# Nanobody design against an elapid saposin B-type domain

The binder covers a mostly helical surface where aliphatic and aromatic side chains lie alongside charged and polar groups. This surface belongs to a saposin B-type domain-containing protein from Elapidae, and the binder is a nanobody (VHH). All structures here are models, and every effect on binding is a computed estimate that no experiment has checked.

Target sequence: PHLVCDICKKVVQLAENMVENNNTEEQIIHQMVNVCYMLPHEVIPQCRDFVNSYGMAVLIMLLDATKPESVCIRFHFCPEDVSLSTSRCSYLFYIFCL

Starting nanobody: QVQLQESGGGLVQAGGSLRLSCAASRSLDDRAAINWYRQPPGMQRELVATIFPNDITNYADSVKGRFTISRDRARNTVYLQMNSLKPEDTGVYYCNARVLGDYSVRLRDYWGQGTQVTVSS

A model of the two together, with the target as the first chain:
Amino acid sequence: PHLVCDICKKVVQLAENMVENNNTEEQIIHQMVNVCYMLPHEVIPQCRDFVNSYGMAVLIMLLDATKPESVCIRFHFCPEDVSLSTSRCSYLFYIFCL
Amino acid sequence: QVQLQESGGGLVQAGGSLRLSCAASRSLDDRAAINWYRQPPGMQRELVATIFPNDITNYADSVKGRFTISRDRARNTVYLQMNSLKPEDTGVYYCNARVLGDYSVRLRDYWGQGTQVTVSS
């Protein structure tokens, strides 16, 4: 459960930055897939499945002005507690805890 | 090009129910957010509900628990089931599709003509 939440947050953060930088749909989807290959080997298939299943929905929600922090909550992968999101550290997303 | 046509509006007593329909002229293929907006008399248009790809939904606080957005992909139709209606729900309800366009990360807006909902006390 926390693993999928962490994957979702990483993908949403990437997509938000790319939308703000006027990247194309193709560029954003491509980079969502690429970010999966930067994760530990055992997690890559789950990350690819997430991007394949939800990547377009992430993009559309961000373009429709959904707050990035709300996207993963609406998928029901992450809890709605803001304090938990700042205290959640995993080996996959250690850099975001700093 | 997408044409949207709303139906199902009317006069209903407070506490009643209505179901609005928004028929699209073609499939939107999970490349769109479909919205219901409403414009109360003398007020600005406001977002009521949204359905995203993978049927993810969002609602305005004022309608949570009373309204449900859903869709029938075979009919290219999105529904707004409105229960426990209140006089403050009165207004013109508009269907809006925000469709991902070609070549850039932009959503194109398509609007229906609106359907009147009047809730009497």
């Amino acid at each position: 459960p926390h693993l999928v939440c962490d994957i979702c947050k990483k993908v949403v953060q990437l997509a938000e930055n790319m939308v703000e930088n006027n990247n194309t749909e193709e560029q954003i989807i491509h980079q969502m897939v690429n970010v999966c290959y930067m994760l530990p080997h055992e997690v890559i298939p789950q990350c690819r499945d997430f991007v394949n299943s939800y990547g377009m929905a992430v993009l559309i929600m961000l373009l429709d002005a959904t707050k990035p922090e709300s996207v993963c909550i609406r998928f029901h992968f992450c809890p709605e507690d803001v304090s938990l999101s700042t205290s959640r550290c995993s080996y996959l997303f250690y850099i975001f805890c700093l | 090009q997408v044409q949207l046509q709303e139906s199902g509006g009317g006069l209903v007593q407070a506490g009643g129910s209505l179901r609005l329909s928004c028929a699209a002229s073609r499939s939107l293929d999970d490349r769109a957010a479909i919205n219901w907006y409403r414009q109360p008399p003398g007020m600005q248009r406001e977002l009521v509900a949204t359905i995203f790809p993978n049927d993810i939904t969002n609602y305005a606080d004022s309608v949570k628990g009373r309204f449900t957005i859903s869709r029938d992909r075979a009919r290219n139709t999105v529904y707004l089931q409105m229960n426990s209606l209140k006089p403050e729900d009165t207004g013109v309800y508009y269907c809006n599709a925000r469709v991902l366009g070609d070549y850039s990360v932009r959503l194109r807006d398509y609007w229906g003509q609106g359907t009147q909902v009047t809730v009497s006390s």

Residues are numbered sequentially along each chain, with no antibody numbering scheme. In the starting model, the binder's Arg31 (CDR1) and Arg98 (CDR3) form salt bridges with target Glu25 and Asp64, respectively. CDR2 lies over the target stretch from Ser53 to Met61 and reaches Arg74 and Phe75, while CDR3 also meets target Thr24, Ile28, Ile60 and Leu63.

Every mutation is in the binder. Each trial modifies the reference, meaning the best design so far, and is compared with it. A variant's mutations carry forward only if it becomes the reference.

## 1. p.Val105Tyr

The p.Val105Tyr variant is predicted to underperform the reference, here the starting nanobody. Binder Val105 in CDR3 rests against target Thr24, Ile28 and Leu63. Tyrosine puts a large ring in place of a compact side chain and may be too bulky for this spot. The variant has no reliable modeled placement, so its new contacts are unknown.

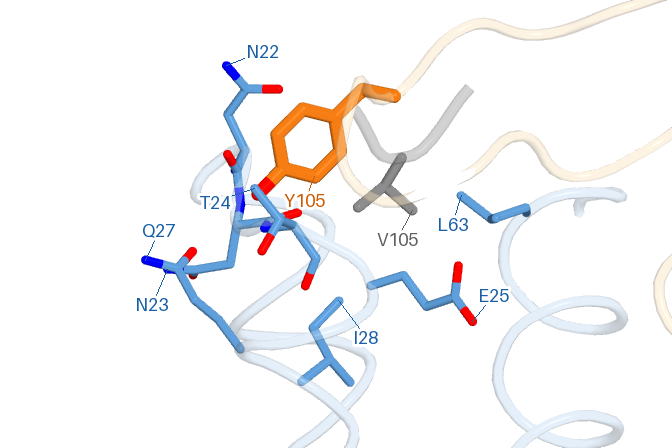
p.Val105Tyr overlaid on the reference pose, with the old side chain gray, the new one orange and target residues, including Thr24, Ile28 and Leu63, blue. Each close-up shows one of several predicted models, with close polar atoms joined by dashes; the text follows the consensus of the predictions, so the two can differ.

## 2. p.Arg31Asn

With p.Arg31Asn on the binder, predicted affinity falls far below the reference. Arg31 in CDR1 pairs with target Glu25, whereas asparagine is neutral and much shorter. How the variant would dock is uncertain, but the result suggests that arginine's charge, its reach or both matter here.

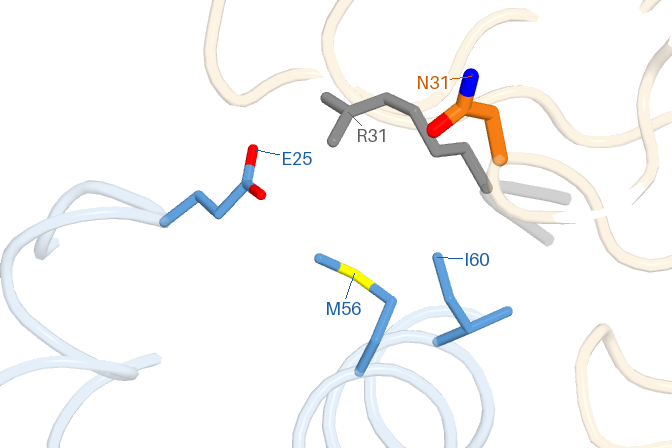
p.Arg31Asn overlaid on the reference pose, with target Glu25, Met56 and Ile60.

## 3. p.Arg31Leu + p.Leu100Pro

Modeling of p.Arg31Leu + p.Leu100Pro indicates that the pair hurts binding badly. Leucine cannot keep the salt bridge from binder position 31 to target Glu25. In CDR3, proline replaces a leucine that lies against target Glu25 and Ile60, and it also restricts the backbone. Either could be responsible, and no dependable structure emerges to separate them.

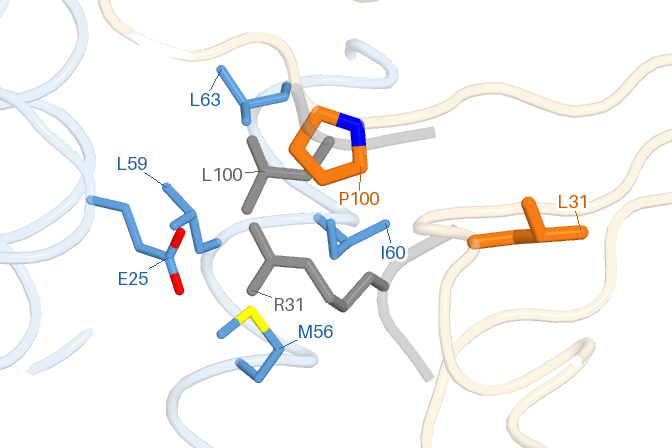
p.Arg31Leu + p.Leu100Pro overlaid on the reference pose, with target Glu25, Ile60 and Leu63.

## 4. p.Arg31Val + p.Ala33Val + p.Asn54Met

The p.Arg31Val + p.Ala33Val + p.Asn54Met variant is expected to bind far less well than the reference. In CDR1, it removes the charge facing target Glu25 and enlarges the alanine beside target Asp64. In CDR2, it removes the amide of binder Asn54, which hydrogen-bonds to the backbone of target Ser53. Its placement is unresolved, and the loss of Arg31, already costly alone, leaves the other mutations hard to judge.

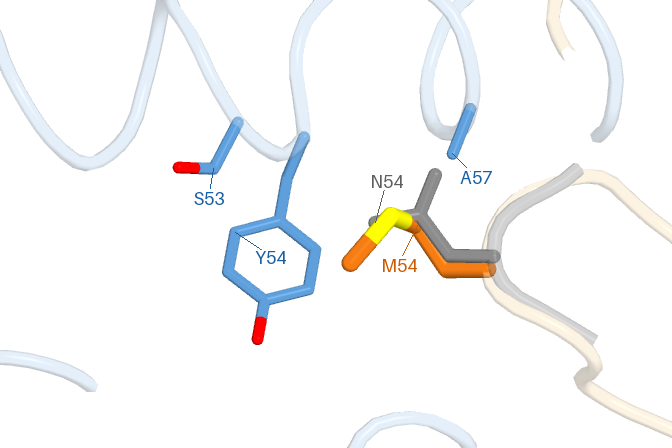
The p.Asn54Met site, with target Ser53, Tyr54 and Ala57.

## 5. p.Phe52Leu + p.Pro53Lys

For p.Phe52Leu + p.Pro53Lys, computed affinity drops sharply relative to the reference. Both sites are in CDR2, where binder Phe52 contacts target Met61 and Asp64, and binder Pro53 sits against target Ala57 and Ile60. Leucine gives up the flat aromatic face, while lysine brings charge and flexibility to a nonpolar spot. Both are plausible costs, though the model offers no trustworthy complex to inspect.

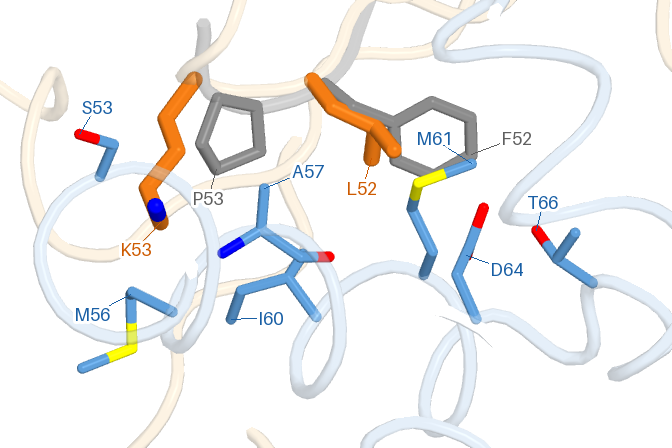
p.Phe52Leu + p.Pro53Lys overlaid on the reference pose, with target Ala57, Ile60, Met61 and Asp64.

## 6. p.Tyr103Gly

When p.Tyr103Gly is evaluated, it is predicted to help binding. Binder Tyr103 in CDR3 has no persistent contact with the target, and the glycine only grazes target Thr24. Nearby, target Leu63 exchanges its contact with binder Val105 for one with binder Leu100. The direct contacts explain little, but glycine's backbone freedom may let the loop settle differently. This variant becomes the reference.

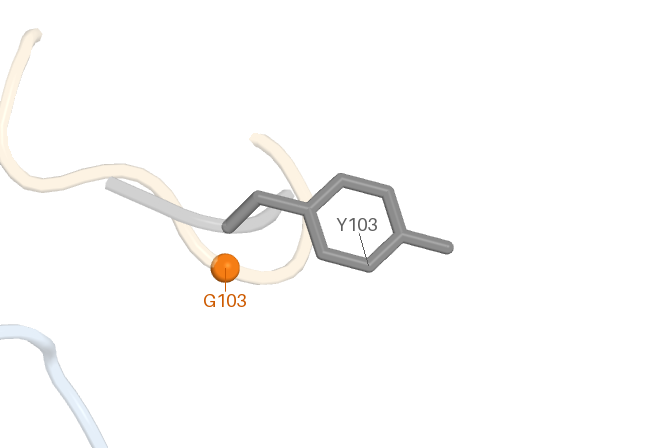
The p.Tyr103Gly site, with no target residue near enough to be drawn.

## 7. p.Asn35Asp + p.Ile56Leu + p.Leu100Phe

The modeled binding of p.Asn35Asp + p.Ile56Leu + p.Leu100Phe falls short of the reference. Binder Asn35 in CDR1 skims target Asp64, and the aspartate, bearing the same charge as that residue, makes no lasting contact. In CDR2, binder Leu56 keeps target Phe75 but trades Met61 and Arg74 for Tyr54. Binder Phe100 retains the leucine's contacts with target Glu25, Leu59, Ile60 and Leu63 and adds Met56.

Elsewhere in the binder, Phe52 and Pro53 gain nonpolar contacts, Ala33 and Phe52 leave target Asp64, and Asn58 leaves target Arg74. The added packing apparently fails to offset the losses, though no single mutation can be blamed.

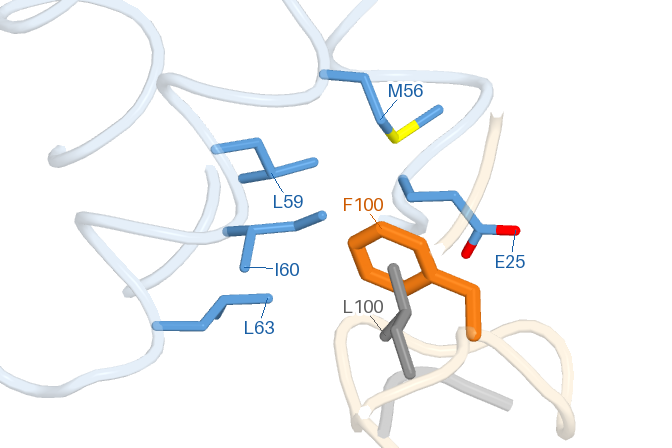
The p.Leu100Phe site, with target Glu25, Met56, Leu59, Ile60 and Leu63.

## 8. p.Ala32Ser + p.Ile56Leu

With p.Ala32Ser + p.Ile56Leu, expected affinity is greatly decreased relative to the reference. Binder Ala32 in CDR1 lightly brushes target Ile60, a hydrocarbon side chain that offers serine's hydroxyl no partner. Leucine moves the branch point of binder Ile56, which fits against target Met61, Arg74 and Phe75. Both changes look modest, yet the variant cannot be placed with confidence, and their separate effects are unclear.

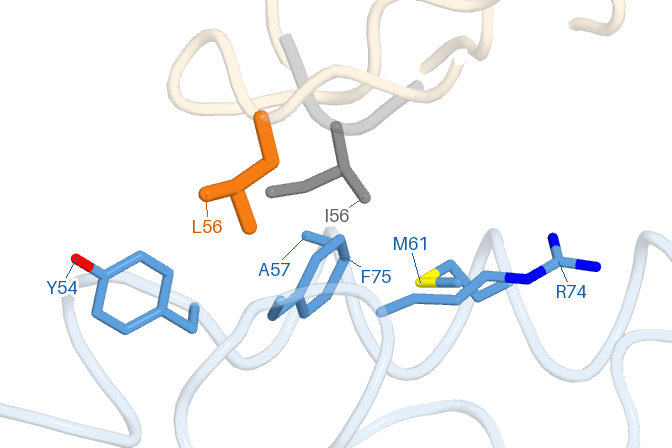
The p.Ile56Leu site, with target Met61, Arg74 and Phe75.

## 9. p.Arg31Lys + p.Asn54Trp

The calculation for p.Arg31Lys + p.Asn54Trp points to a large loss of binding. Lysine keeps the positive charge facing target Glu25 but lacks arginine's broad hydrogen-bonding head. Tryptophan adds considerable bulk where binder Asn54 bonds to the backbone of target Ser53 and touches target Tyr54. No convincing docking results, and with both changes present the trial cannot show whether lysine alone would serve.

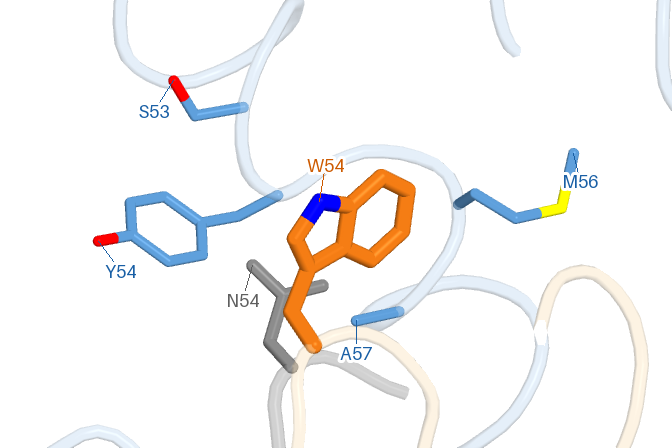
The p.Asn54Trp site, with target Ser53, Tyr54, Met56 and Ala57.

## 10. p.Phe52Thr + p.Val105Leu + p.Leu107His

The p.Phe52Thr + p.Val105Leu + p.Leu107His variant is predicted to trail the reference by a wide margin. Threonine removes the binder ring that meets target Met61 and Asp64. In CDR3, leucine enlarges the side chain beside target Thr24, and polar histidine replaces binder Leu107 against target Leu63 and Asp64. Lost hydrophobic contact is a reasonable guess, but the binding geometry is too uncertain to confirm it.

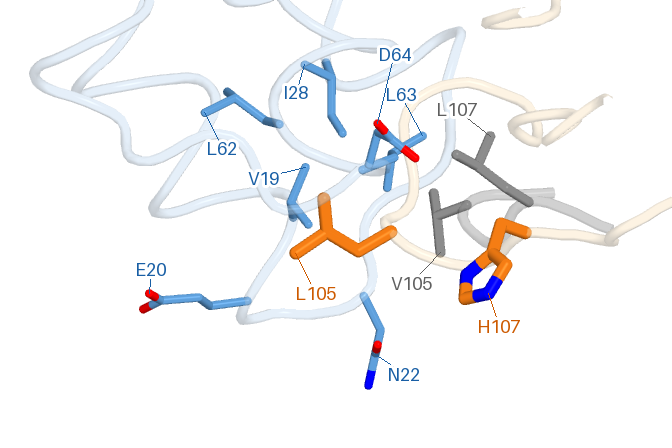
p.Val105Leu + p.Leu107His overlaid on the reference pose, with target Ile28, Leu63 and Asp64.

## 11. p.Asn35Met + p.Thr50Ile

On a binder carrying p.Asn35Met + p.Thr50Ile, computed affinity is much lower than for the reference. Binder Asn35 in CDR1 and Thr50 in CDR2 both lie just within reach of target Asp64. Larger nonpolar side chains could crowd that carboxylate or disturb the nanobody itself. The light original contacts do not explain so large a drop, and the model settles on no clear arrangement.

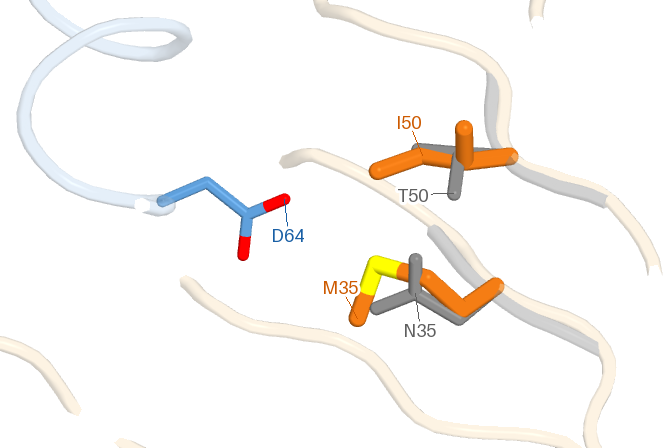
p.Asn35Met + p.Thr50Ile overlaid on the reference pose, with target Asp64.

## 12. p.Phe52Tyr + p.Leu107Val

Evaluation of p.Phe52Tyr + p.Leu107Val predicts severe harm to binding. Tyrosine keeps the binder's ring by target Met61 and Asp64 but adds a hydroxyl that needs room and a partner. Valine shortens the CDR3 side chain that reaches target Leu63 and Asp64. The variant's position on the target is indeterminate. A close fit at one or both sites may matter more than keeping the same class of residue.

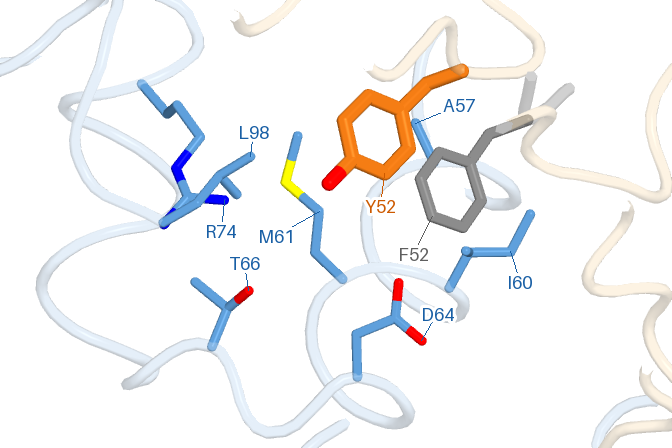
The p.Phe52Tyr site, with target Ile60, Met61 and Asp64.

## 13. p.Leu100Val

The p.Leu100Val variant is expected to underperform the reference. Binder Leu100 spans target Glu25, Leu59, Ile60 and Leu63, while the shorter valine keeps only Glu25 and Ile60. Binder Ala33 and Phe52 lose target Asp64, with Phe52 gaining Ile60 and Phe75, and binder Ile56 moves from target Met61 to Tyr54. Reduced reach may be the cost in this particular setting, although contacts change well beyond the mutated site.

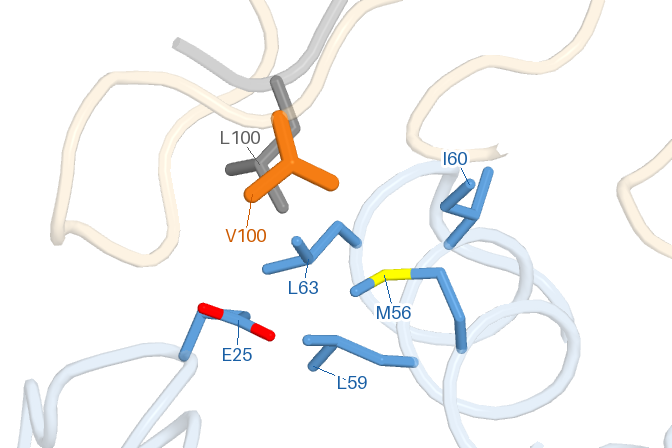
p.Leu100Val, with target Glu25, Leu59, Ile60 and Leu63.

## 14. p.Leu100Val + p.Ser104Arg + p.Leu107Met

With p.Leu100Val + p.Ser104Arg + p.Leu107Met, all in CDR3, predicted affinity falls steeply from the reference. Binder Ser104 only just meets target Glu25. Arginine could in principle pair with that acid, but no credible complex is obtained to support this. The decline exceeds that of p.Leu100Val alone, which suggests a further cost from the bulky arginine, the flexible methionine by target Leu63 and Asp64, or both.

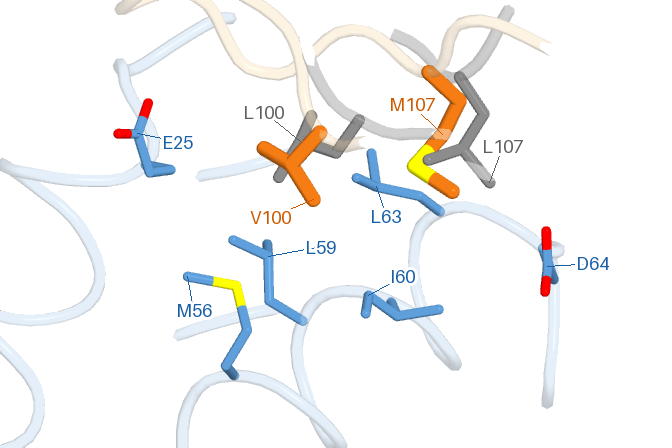
The p.Leu100Val and p.Leu107Met sites, with target Ile60, Leu63 and Asp64.

## 15. p.Leu100Asn + p.Val105Leu

Modeling suggests that p.Leu100Asn + p.Val105Leu weakens binding substantially. Asparagine is close to leucine in size, but it presents a polar amide to target Leu59, Ile60 and Leu63. Binder position 105, next to target Thr24, again grows larger. Polarity at one site or crowding at the other could account for the result, and the variant's own contacts cannot be established.

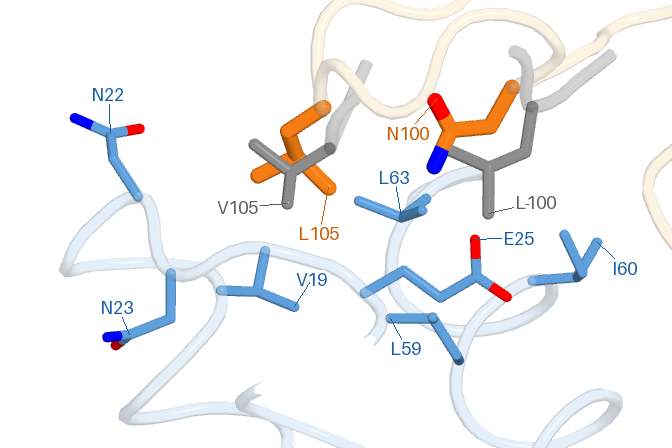
p.Leu100Asn + p.Val105Leu overlaid on the reference pose, with target Asn23, Leu59, Ile60 and Leu63.

## 16. p.Ser104Asn + p.Val105Ala

The p.Ser104Asn + p.Val105Ala variant is predicted to outperform the reference. Binder position 104 trades a faint contact with target Glu25 for similarly faint ones with Asn22, Asn23 and Thr24. Where binder Val105 leaned on target Thr24, Ala105 touches target Leu63 and forms a backbone-to-backbone hydrogen bond with target Asn23. Binder Leu100 gives up target Leu63 and gains Met56.

A smaller side chain may let the two backbones approach, consistent with the poorer results for variants with tyrosine or leucine at binder position 105. Neither mutation is tested alone, so the credit belongs to the pair. Both join p.Tyr103Gly in the new reference.

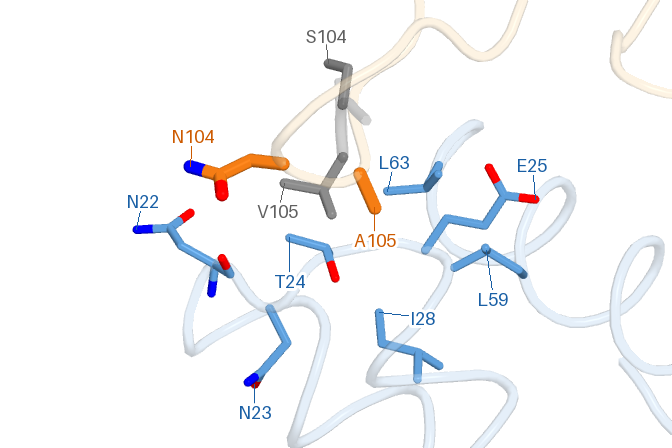
p.Ser104Asn + p.Val105Ala, with target Asn22, Asn23, Thr24 and Leu63.

## 17. p.Ile56Leu + p.Asn58Asp

For p.Ile56Leu + p.Asn58Asp, computed affinity is decreased relative to the reference. In CDR2, binder Asp58 turns the asparagine's hydrogen bond with target Arg74 into a salt bridge. Binder Leu56 keeps target Phe75 and gains Tyr54 but loses Met61 and Arg74, while binder Ala33 and Phe52 part from target Asp64. The charge pairing looks suitable, but it seems insufficient to offset the other changes.

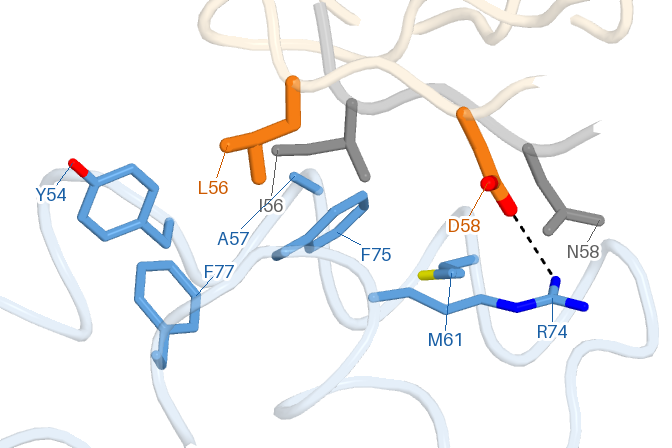
p.Ile56Leu + p.Asn58Asp, with target Tyr54, Met61, Arg74 and Phe75.

## 18. p.Ile56Leu

Assessed alone, p.Ile56Leu is predicted to hurt binding greatly. Of the isoleucine's target partners, Met61, Arg74 and Phe75, leucine holds only Phe75. Binder Asn58 loses its hydrogen bond to target Arg74, and binder Ala33 and Phe52 again lose target Asp64.

Leucine and isoleucine are isomers, so shape is the likely issue, with isoleucine's branch near the backbone fitting better. Trial 17 differs only by Asp58 and declines less, which suggests that the aspartate partly compensates.

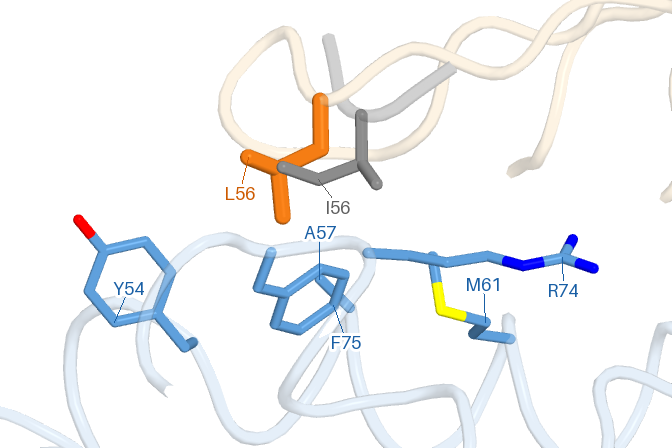
p.Ile56Leu, with target Tyr54, Met61, Arg74 and Phe75.

## 19. p.Asn54Gly + p.Asn58Asp + p.Leu100Val

The modeled binding of p.Asn54Gly + p.Asn58Asp + p.Leu100Val surpasses the reference. Binder Gly54 gives up the hydrogen bond to the backbone of target Ser53 and stays only loosely in touch with target Ser53 and Tyr54. Binder Asp58 forms a salt bridge with target Arg74, and binder Val100 keeps target Glu25 and Met56 while adding Ile60.

The nanobody also shifts on the surface. Its Arg31, Ala33 and Phe52 gain target Met56, Ile60 and Ala57, respectively. Binder Ala33 and Phe52 lose target Asp64, and binder Ile56 loses target Met61. Those same losses occur in poorer variants, so they do not decide the outcome by themselves.

Valine alone is unfavorable in trial 13, so its effect may depend on the surrounding sequence and pose. No mutation is isolated here, and all three carry forward.

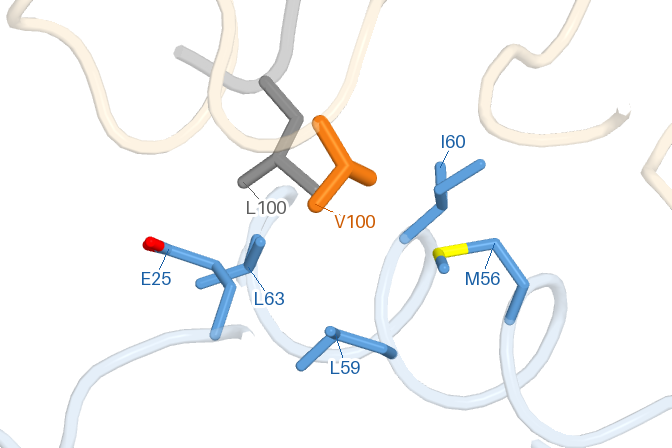
The p.Leu100Val site, with target Glu25, Met56 and Ile60.

## The final design

The best design overall is that of trial 19, which carries p.Asn54Gly + p.Asn58Asp + p.Leu100Val + p.Tyr103Gly + p.Ser104Asn + p.Val105Ala. It is predicted to bind far better than the starting nanobody, with moderate confidence in the modeled interface.

Final nanobody: QVQLQESGGGLVQAGGSLRLSCAASRSLDDRAAINWYRQPPGMQRELVATIFPGDITDYADSVKGRFTISRDRARNTVYLQMNSLKPEDTGVYYCNARVVGDGNARLRDYWGQGTQVTVSS

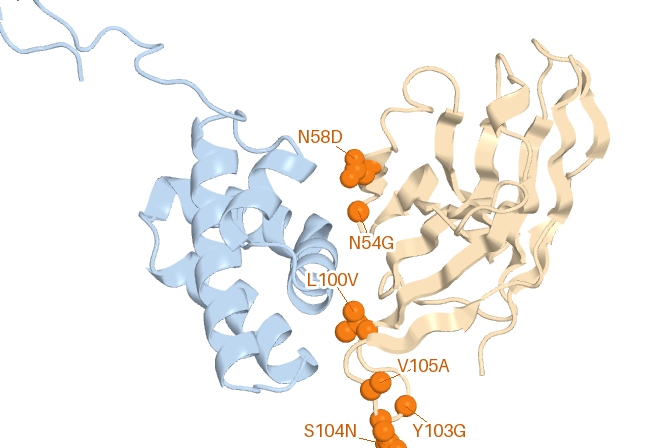
The whole final complex, with the target pale blue, the binder pale orange and side chains that differ from the start as orange spheres.

## What the target wants from a binder

The predictions favor close nonpolar packing over the target's helices. In the final model, binder Phe52 covers target Ala57, Met61 and Phe75, and binder Pro53 covers target Met56, Ala57 and Ile60. Binder Ile56 meets the aromatic group of target Tyr54, Phe75 and Phe77. Binder Ala33 and Val100 also rest on target Ile60, and binder Leu107 lies against target Leu63 and Asp64. The evidence is clearest for isoleucine at binder position 56, since Phe52, Pro53 and Leu107 are only changed in combinations. Position 100 suits leucine or valine, depending on context.

Around this packing, the models favor complementary charges. Binder Arg31 ends up paired with target Glu26, Arg98 with target Asp64, and Asp58 with target Arg74. Binder Arg106 pairs with target Glu25 and hydrogen-bonds to the backbone of target Asn23. Arg98 and Arg106 are never mutated, so their importance is inferred from structure alone.

Small residues are favored at binder positions 103 and 105 and, within the final combination, at 54. The predictions argue against replacing binder Arg31, putting leucine at 56 or enlarging 105. More tentatively, they disfavor polar substitutions at the binder's hydrophobic contacts and larger nonpolar side chains at binder positions 35 and 50, beside target Asp64.